# A nanobody against NifU-like protein 2 from Theileria orientalis

The surface covered by this nanobody lay mostly along a helical stretch near the N-terminus of its target, NifU-like protein 2 (chloroplast) from Theileria orientalis. It combined exposed hydrophobic side chains with a polar, partly charged rim. The sequence used may represent one domain of the protein.

Target sequence: MELNEKNVEGVFDLIRPQLSSDGGGINLCKIVDNEIFVKFTGSCIGCPYRSTTLKEAIENNLTKFLKSPNGRPICVKVLESDN

Starting nanobody: QVQLQESGGGLVQPGGSLRLSCAASGDILRIYNMGWYRQAPGHQRELVAVKTIRGFILYTESVKGRFTISRDNARKMVYLQMNSLKPEDTAVYYCNAYVKTYSSGGGRINQYWGQGTQVTVSS

Modelled complex:
């Protein structure tokens, strides 16, 4: 599928029920070529180990279902929440 | 509180087709992900297809182009149309859903499984 906001939100919807069961969440901020900028919410905020593991899991899901527009691997950039 | 019931499994020849159905019932406020997993003897349960509440559809690679998932949100049903069946599709197929119930308190979304329906593709 094409890498766009609708499809990225679809992939996020796949994982959101699991995040919600732990009190966490994810917001899409912007897409620039192969880079997907996000913010974590709730219990997903402020844990470096969880952030790194979750970032990689999101990248894997995005790469599995979406096509990179420039041939580079899809990359998730986690923006800082006000912590 | 939430029950998932599969139907439509059976014995079919290679190249044949089957349609699985799953009905969700009980204390259901909203169904998020709804879909199908399968498990062959000696193997781990694997994802086959899922459709999210906003209509995003995902298939495991080995079934792309052969299987089609659909949902009827009003009837709380999910379907799997399986075409061009192969012996390696032989497994117990489980309905799976993430559901928010009226009684969940605080809006938690829980995972539910059906009892499974056997699909056998024999040469």
């Amino acid at each position: 599928m094409e890498l766009n906001e609708k499809n990225v939100e679809g992939v996020f919807d796949l994982i959101r029920p699991q995040l919600s069961s732990d009190g966490g969440g994810i917001n899409l901020c912007k897409i620039v070529d192969n880079e997907i900028f996000v913010k974590f919410t709730g219990s997903c905020i402020g844990c470096p180990y969880r952030s790194t593991t979750l970032k990689e899991a999101i990248e894997n899901n995005l790469t599995k279902f979406l096509k990179s527009p420039n041939g580079r691997p899809i990359c998730v950039k986690v923006l800082e929440s006000d912590n | 509180q939430v029950q998932l019931q599969e139907s439509g499994g059976g014995l079919v020849q290679p190249g044949g087709s089957l349609r699985l159905s799953c009905a969700a019932s009980g204390d259901i406020l909203r169904i998020y992900n709804m879909g199908w997993y399968r498990q062959a003897p000696g193997h781990q349960r694997e994802l086959v297809a899922v459709k999210t509440i906003r209509g995003f559809i995902l298939y495991t690679e080995s079934v792309k182009g052969r299987f089609t998932i659909s949902r009827d949100n009003a009837r709380k049903m999910v379907y799997l149309q399986m075409n061009s069946l192969k012996p390696e599709d032989t497994a117990v197929y489980y309905c799976n859903a993430y559901v928010k119930t009226y009684s969940s308190g605080g809006g938690r979304i829980n995972q539910y499984w059906g009892q499974g329906t056997q699909v056998t593709v024999s040469s």

All structures and binding effects described here were computed rather than measured. Residues were numbered sequentially along each chain, without an antibody numbering scheme.

In the starting model, the binder's CDR2 residues V50, F56 and L58 together covered a nonpolar patch formed by target M1, G10, V11, L14 and F65. Binder T52 lay against target D13 and L14, and binder R54 made a salt bridge with that aspartate. From CDR1, N33 hydrogen-bonded to the backbone of target L14. From CDR3, Y98 and I109 rested on target P17, with the tyrosine also reaching target Q18.

Each candidate was made by editing the parent, the best design up to that point, and was compared with it.

## 1. F56M + Y98W

F56M + Y98W, compared with the starting design, was predicted to enhance affinity greatly. In CDR2, F56 had touched target M1, G10, V11 and F65, whereas the flexible methionine lay against target K6 and G10. In CDR3, tryptophan kept the tyrosine's contacts with target P17 and Q18, plausibly offering the proline a broader aromatic face.

Binder N33 added a hydrogen bond to the backbone of target D13, and framework L47 reached target L14. Binder T52 lost its packing on target L14, as did binder R54 on target D13. The interface had apparently resettled, and neither edit could be credited alone. This candidate became the parent.

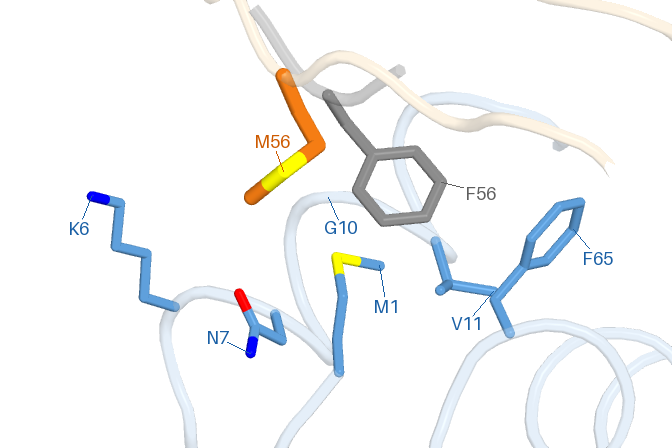
F56M is shown near target M1, K6, G10, V11 and F65, with the old side chain gray, the new one orange and target residues blue. These views use one predicted model apiece and draw its polar contacts as dashes; the text counts only contacts that most of the models share.

## 2. V50I + W98M

V50I + W98M yielded a binder predicted to grip the target far less firmly than the parent. Binder V50 had sat against target L14 and binder W98 against target P17 and Q18, but the candidate could not be placed reliably. Isoleucine may have crowded the leucine, or methionine may have been a poor substitute for a flat ring over proline. The parent was retained.

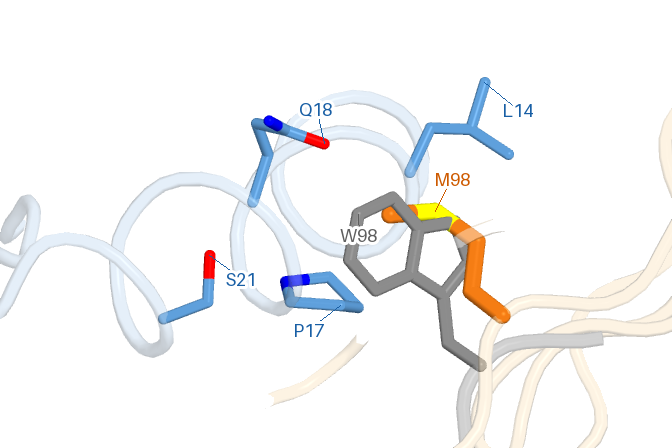
W98M is shown with target L14, P17, Q18 and S21.

## 3. Y32H + I57E + L58M + R108N

Introducing Y32H + I57E + L58M + R108N lowered predicted binding sharply. Methionine at binder position 58 kept target V11 and F65 and reached M1, but gave up L14, which binder L47 also left. In CDR3, asparagine lost the hydrogen bond from R108 to the backbone of target S21.

The other changes were peripheral: CDR1 position 32 still grazed target P17, and CDR2 position 57 lost a faint contact with target M1. Uncovering the leucine and losing the hydrogen bond were both plausible costs. None of the edits was kept.

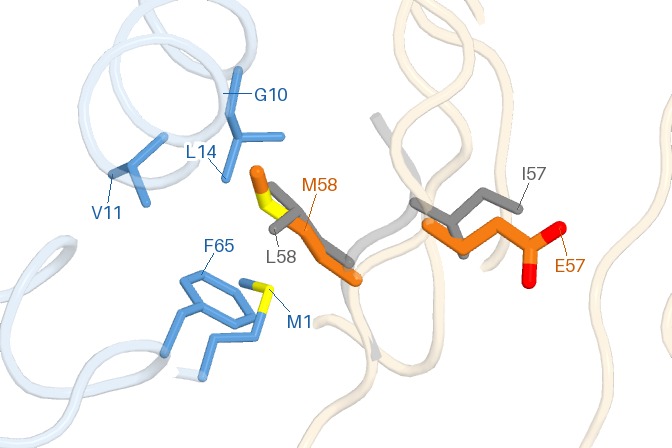
L58M and I57E are shown with target M1, G10, V11, L14 and F65.

## 4. L58V + R108S

Against the parent, L58V + R108S was predicted to leave the nanobody a much poorer binder. The shorter valine still touched target L14 and F65 but no longer reached V11, and serine lacked the arginine's bond to target S21. Binder L47 came away from target L14 and F65, while binder N33 lost its bond to the backbone of target D13. The pattern suggested that the hydrophobic patch was underfilled, although the arginine's loss may also have counted. The parent stood.

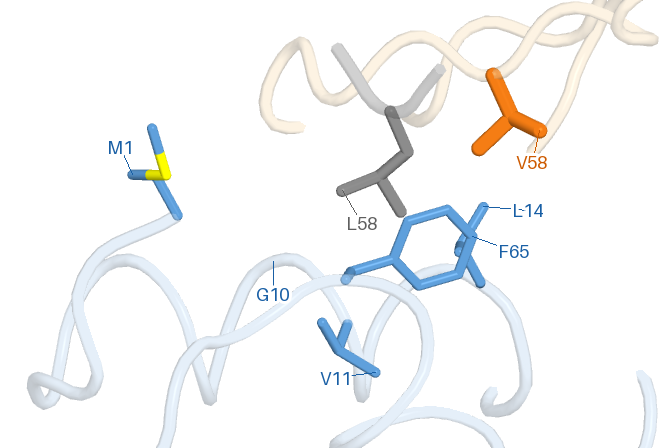
L58V is shown with target M1, G10, V11, L14 and F65.

## 5. I53L + I57A + Y102R

I53L + I57A + Y102R, compared with the parent, was predicted to reduce affinity. Binder positions 53 in CDR2 and 102 in CDR3 made no lasting target contact before or after. Alanine removed only the marginal touch of binder I57 on target M1, and binder R54 regained its packing on target D13. These small shifts did not explain the decline, and the candidate was set aside.

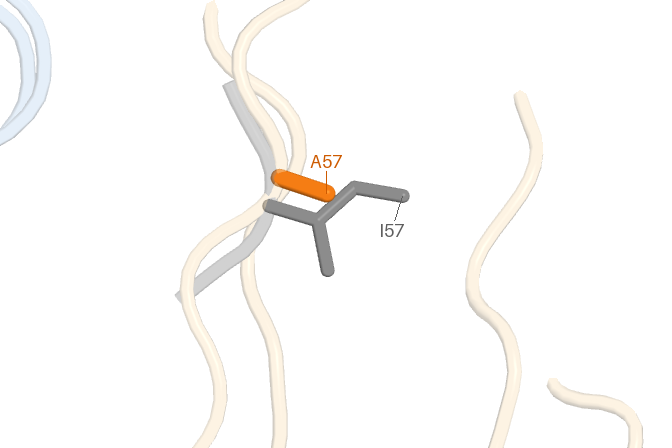
I57A is shown, with no target residue near enough to be drawn.

## 6. N33Y + W98N

N33Y + W98N produced a binder whose modelled grip was much weaker than the parent's. Binder N33 had hydrogen-bonded to the backbone of target D13 and L14 and touched P17, the proline also covered by binder W98. No dependable binding geometry emerged after the edits. A compact amide can approach a helix backbone where a tyrosine may not fit, and asparagine at 98 offered little nonpolar surface, so either change could have been responsible. The parent was unchanged.

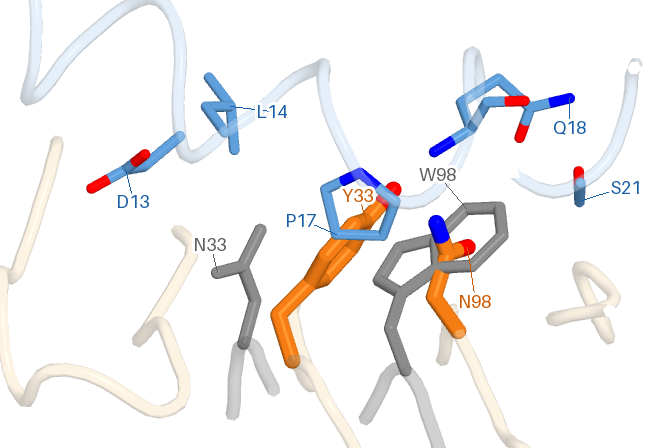
N33Y and W98N are shown with target D13, L14, P17, Q18 and S21.

## 7. L58F + T101V + Y102R + N110A

Introducing L58F + T101V + Y102R + N110A raised predicted binding. Phenylalanine at binder position 58 retained the leucine's contacts with target V11, L14 and F65 and extended to M1 and G10. Glycine leaves a flat opening on a helix, which suits an aromatic ring. Binder T52 also regained contact with target L14.

The three CDR3 positions had no persistent target contacts in either form. Fuller coverage by F58 was therefore the likeliest explanation, though it was not isolated. All four edits passed into the new parent.

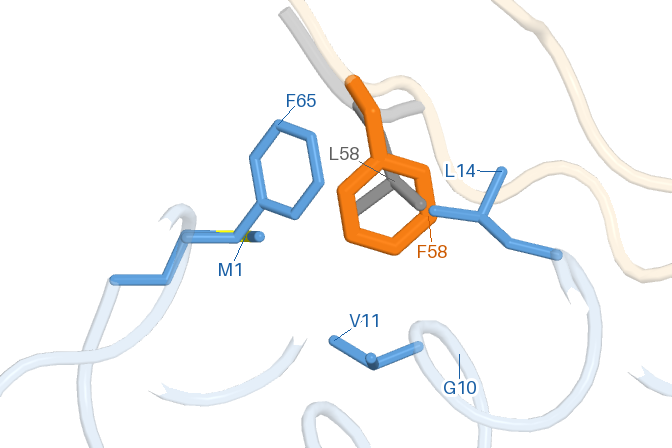
L58F is shown with target M1, G10, V11, L14 and F65.

## 8. I53L + R54K + G107E

Against the parent, I53L + R54K + G107E was predicted to make the nanobody a better binder. Lysine at binder position 54 preserved the packing and salt bridge with target D13, without the arginine's close approach to the positively charged target R16. Relief of that repulsion may have helped.

Binder L53 and, in CDR3, E107 formed no regular target contacts, although indirect effects remained possible. The gain came despite lost contacts between binder T52 and target L14 and between binder M56 and target N7. This candidate became the parent.

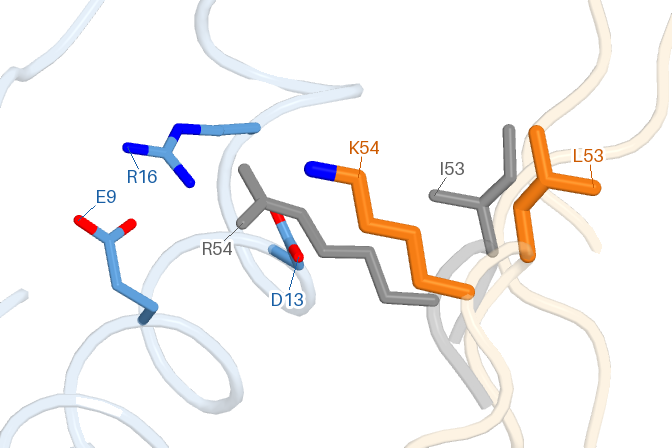
R54K and I53L are shown with target E9, D13 and R16.

## 9. Y32F + N33F + K54Y + F58Y

Y32F + N33F + K54Y + F58Y, compared with the parent, was predicted to reduce affinity severely. The model no longer settled on a trustworthy complex. The edits removed the binder amide that bonded to the backbone of target L14 and the charge that paired with target D13. They also added a hydroxyl to binder F58 on the hydrophobic patch and took one from binder Y32 beside target P17. With so much disturbed, no single cause could be assigned, and the parent was kept.

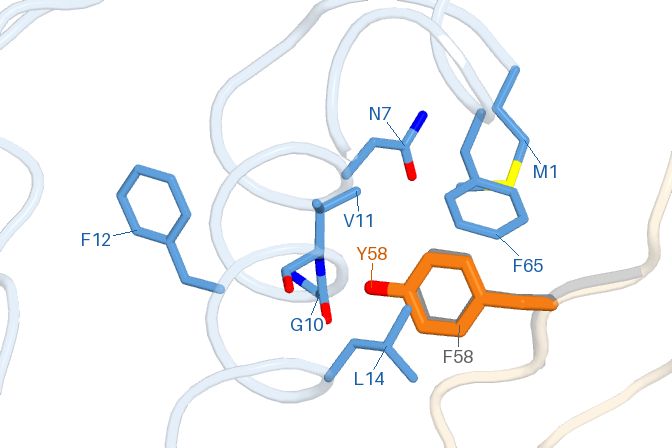
F58Y is shown with the variant laid onto the earlier design's pose, near target G10, V11, L14 and F65.

## 10. T52L + F58Y

T52L + F58Y gave a binder expected to hold the target far less firmly than the parent. Its position on the target was uncertain. Binder T52 had lain against target D13, where a larger, wholly nonpolar leucine might crowd the carboxylate. Tyrosine at 58 could have pushed a hydroxyl among target M1, V11, L14 and F65 without a hydrogen-bonding partner. Neither edit was carried forward.

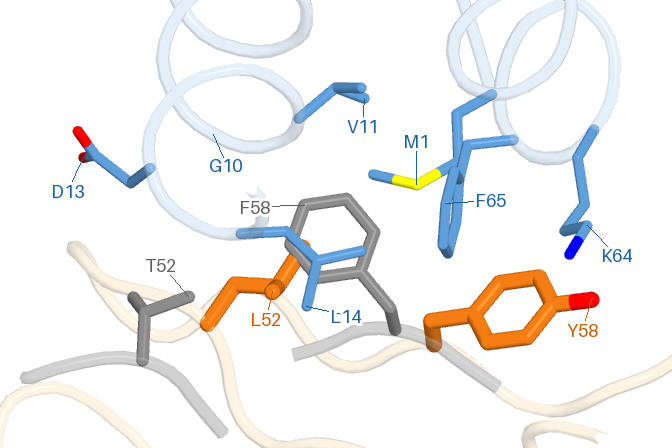
F58Y and T52L are shown with target M1, V11, D13, L14 and F65.

## 11. Y32F + T52L + I57F + F58W

Introducing Y32F + T52L + I57F + F58W lowered computed binding substantially. Again, no reliable complex was obtained. Tryptophan may have exceeded the space that binder F58 filled on the hydrophobic patch. However, T52L recurred beside target D13, and the binder residues bordering target P17 and M1 changed too, so a size limit at 58 remained an inference. The parent stayed in place.

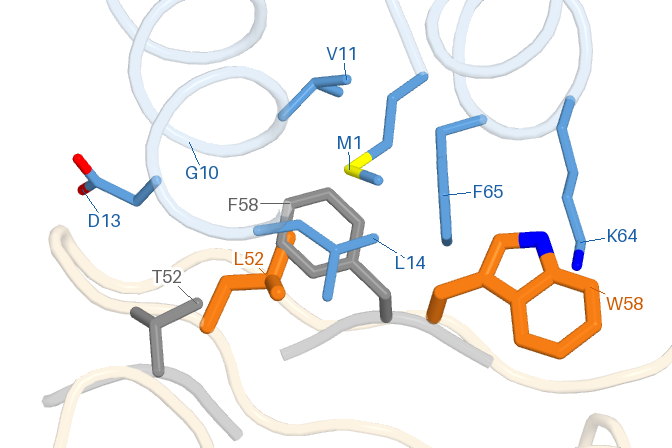
F58W and T52L are shown with target G10, V11, D13, L14 and F65.

## 12. F58L + I109Y

Against the parent, F58L + I109Y was predicted to leave a considerably poorer binder. Returning to leucine at 58 kept target M1, V11, L14 and F65 covered but surrendered G10. In CDR3, I109 had spanned target P17 and S21, whereas tyrosine lay on S20 and S21, away from the proline. Binder K54 also came close to target R16. Reduced nonpolar coverage at both sites, with renewed charge repulsion, could have accounted for the loss. The candidate was dropped.

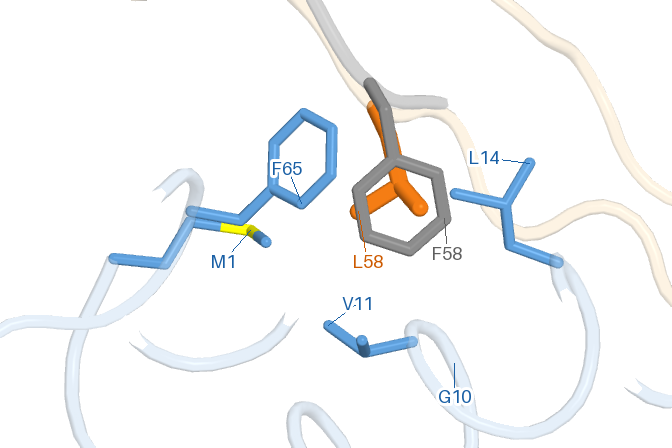
F58L is shown with target M1, G10, V11, L14 and F65.

## 13. N33Y + I109V

N33Y + I109V, compared with the parent, was predicted to weaken affinity greatly. Tyrosine at binder position 33 leaned on target L14 and P17, but the asparagine's hydrogen bond to the L14 backbone was gone. Valine at 109 retained target P17 and S21, while binder L47 lost target F65. Added packing apparently did not replace the backbone bond, although the smaller valine may have contributed. The parent was retained.

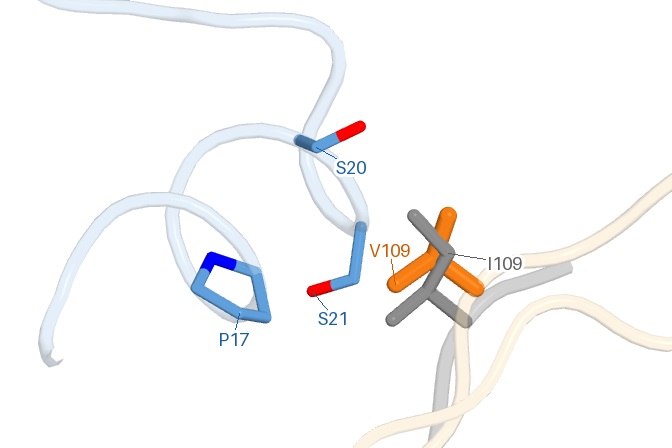
I109V is shown with target P17, S20 and S21.

## 14. N33W + K54D + W98Y

N33W + K54D + W98Y yielded a binder with a far weaker predicted hold than the parent's. No convincing bound arrangement was found. Aspartate replaced the binder's salt-bridge partner for target D13 with a like charge, and tryptophan displaced the small amide beside the backbone of target L14. Tyrosine at 98 had covered target P17 and Q18 in the starting design, making it the least likely reason for losing the pose. All three edits were discarded.

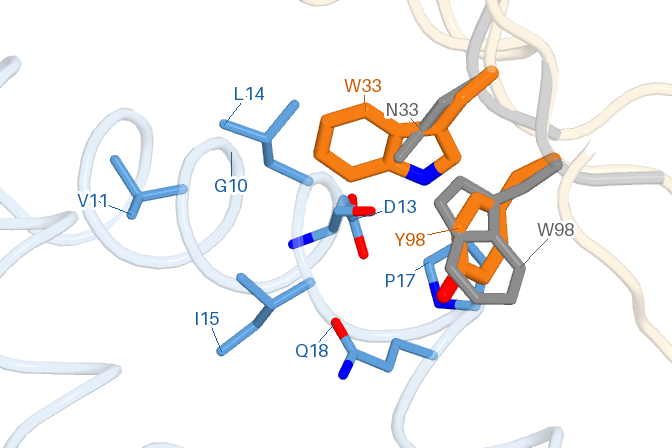
N33W and W98Y are shown with the variant laid onto the earlier design's pose, near target D13, L14, P17 and Q18.

## 15. M56E + I109V

Introducing M56E + I109V caused a steep fall in predicted binding. The binder's placement became unreliable. Binder M56 had rested on target G10, where glutamate would bring a negative charge to a nonpolar spot near target D13. Valine at 109 had still reached target P17 and S21 in candidate 13, which cast more suspicion on the glutamate without clearing the valine. The parent stood.

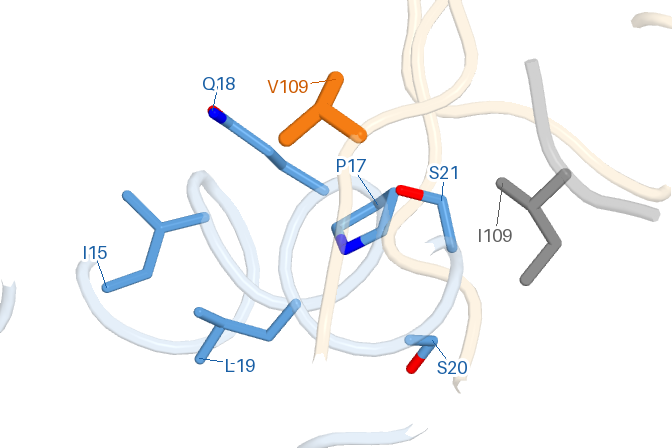
I109V is shown with the variant laid onto the earlier design's pose, near target P17, Q18, S20 and S21.

## 16. W98S + I109L

Against the parent, W98S + I109L was predicted to leave the nanobody a much weaker binder. Serine at 98 touched target P17 but lost Q18, and leucine at 109 kept the proline while exchanging target S21 for S20. The hydrogen bond from binder N33 moved from the backbone of target L14 to that of D13. New contacts from binder M56 to target N7 and from binder Q111 to target P17 apparently could not offset the missing aromatic face and altered fit. The edits were not kept.

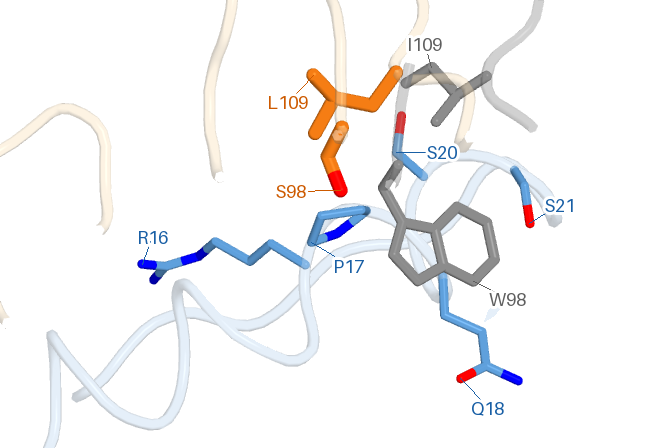
I109L and W98S are shown with target P17, Q18, S20 and S21.

## The resulting design and the target's preferences

The best design was candidate 8, which carried I53L + R54K + F56M + L58F + Y98W + T101V + Y102R + G107E + N110A. It was predicted to bind far better than the starting nanobody, with a confidently modelled interface.

Final nanobody: QVQLQESGGGLVQPGGSLRLSCAASGDILRIYNMGWYRQAPGHQRELVAVKTLKGMIFYTESVKGRFTISRDNARKMVYLQMNSLKPEDTAVYYCNAWVKVRSSGGERIAQYWGQGTQVTVSS

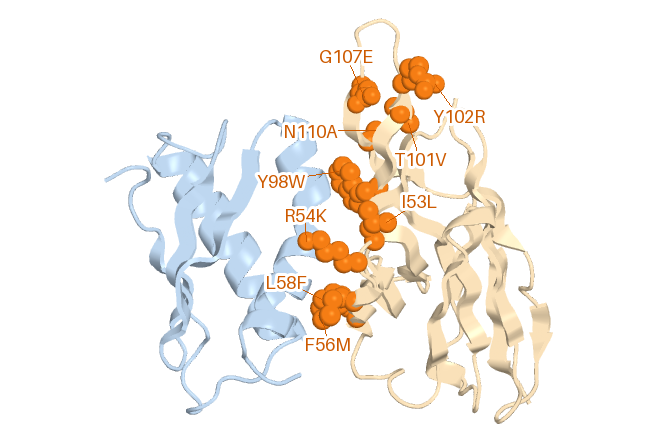
The whole final complex is shown with the target pale blue, the binder pale orange and side chains that differ from the start as orange spheres.

Because edits always came in groups, the preferences at individual positions were inferences. On the hydrophobic patch of target M1, G10, V11, L14 and F65, the predictions favored phenylalanine at binder position 58, flanked by nonpolar L47, V50 and M56. Around target P17, Q18 and S21, they favored the broad ring of binder W98 together with I109, and Y32 bordering the proline.

Along the polar rim, the predictions favored a compact asparagine at binder position 33 for bonding to the backbone of target L14. Target D13 was best served by a small threonine at binder position 52 and a lysine at 54 that could pair with it while avoiding target R16.

The predictions disfavored candidates with aromatic residues at binder position 33, leucine at 52, loss of the positive charge at 54 or an acid at 56. They also disfavored those that replaced W98 or I109, exchanged F58 for a smaller, larger or more polar side chain, or shortened R108, which had bonded to the backbone of target S21 in an earlier parent.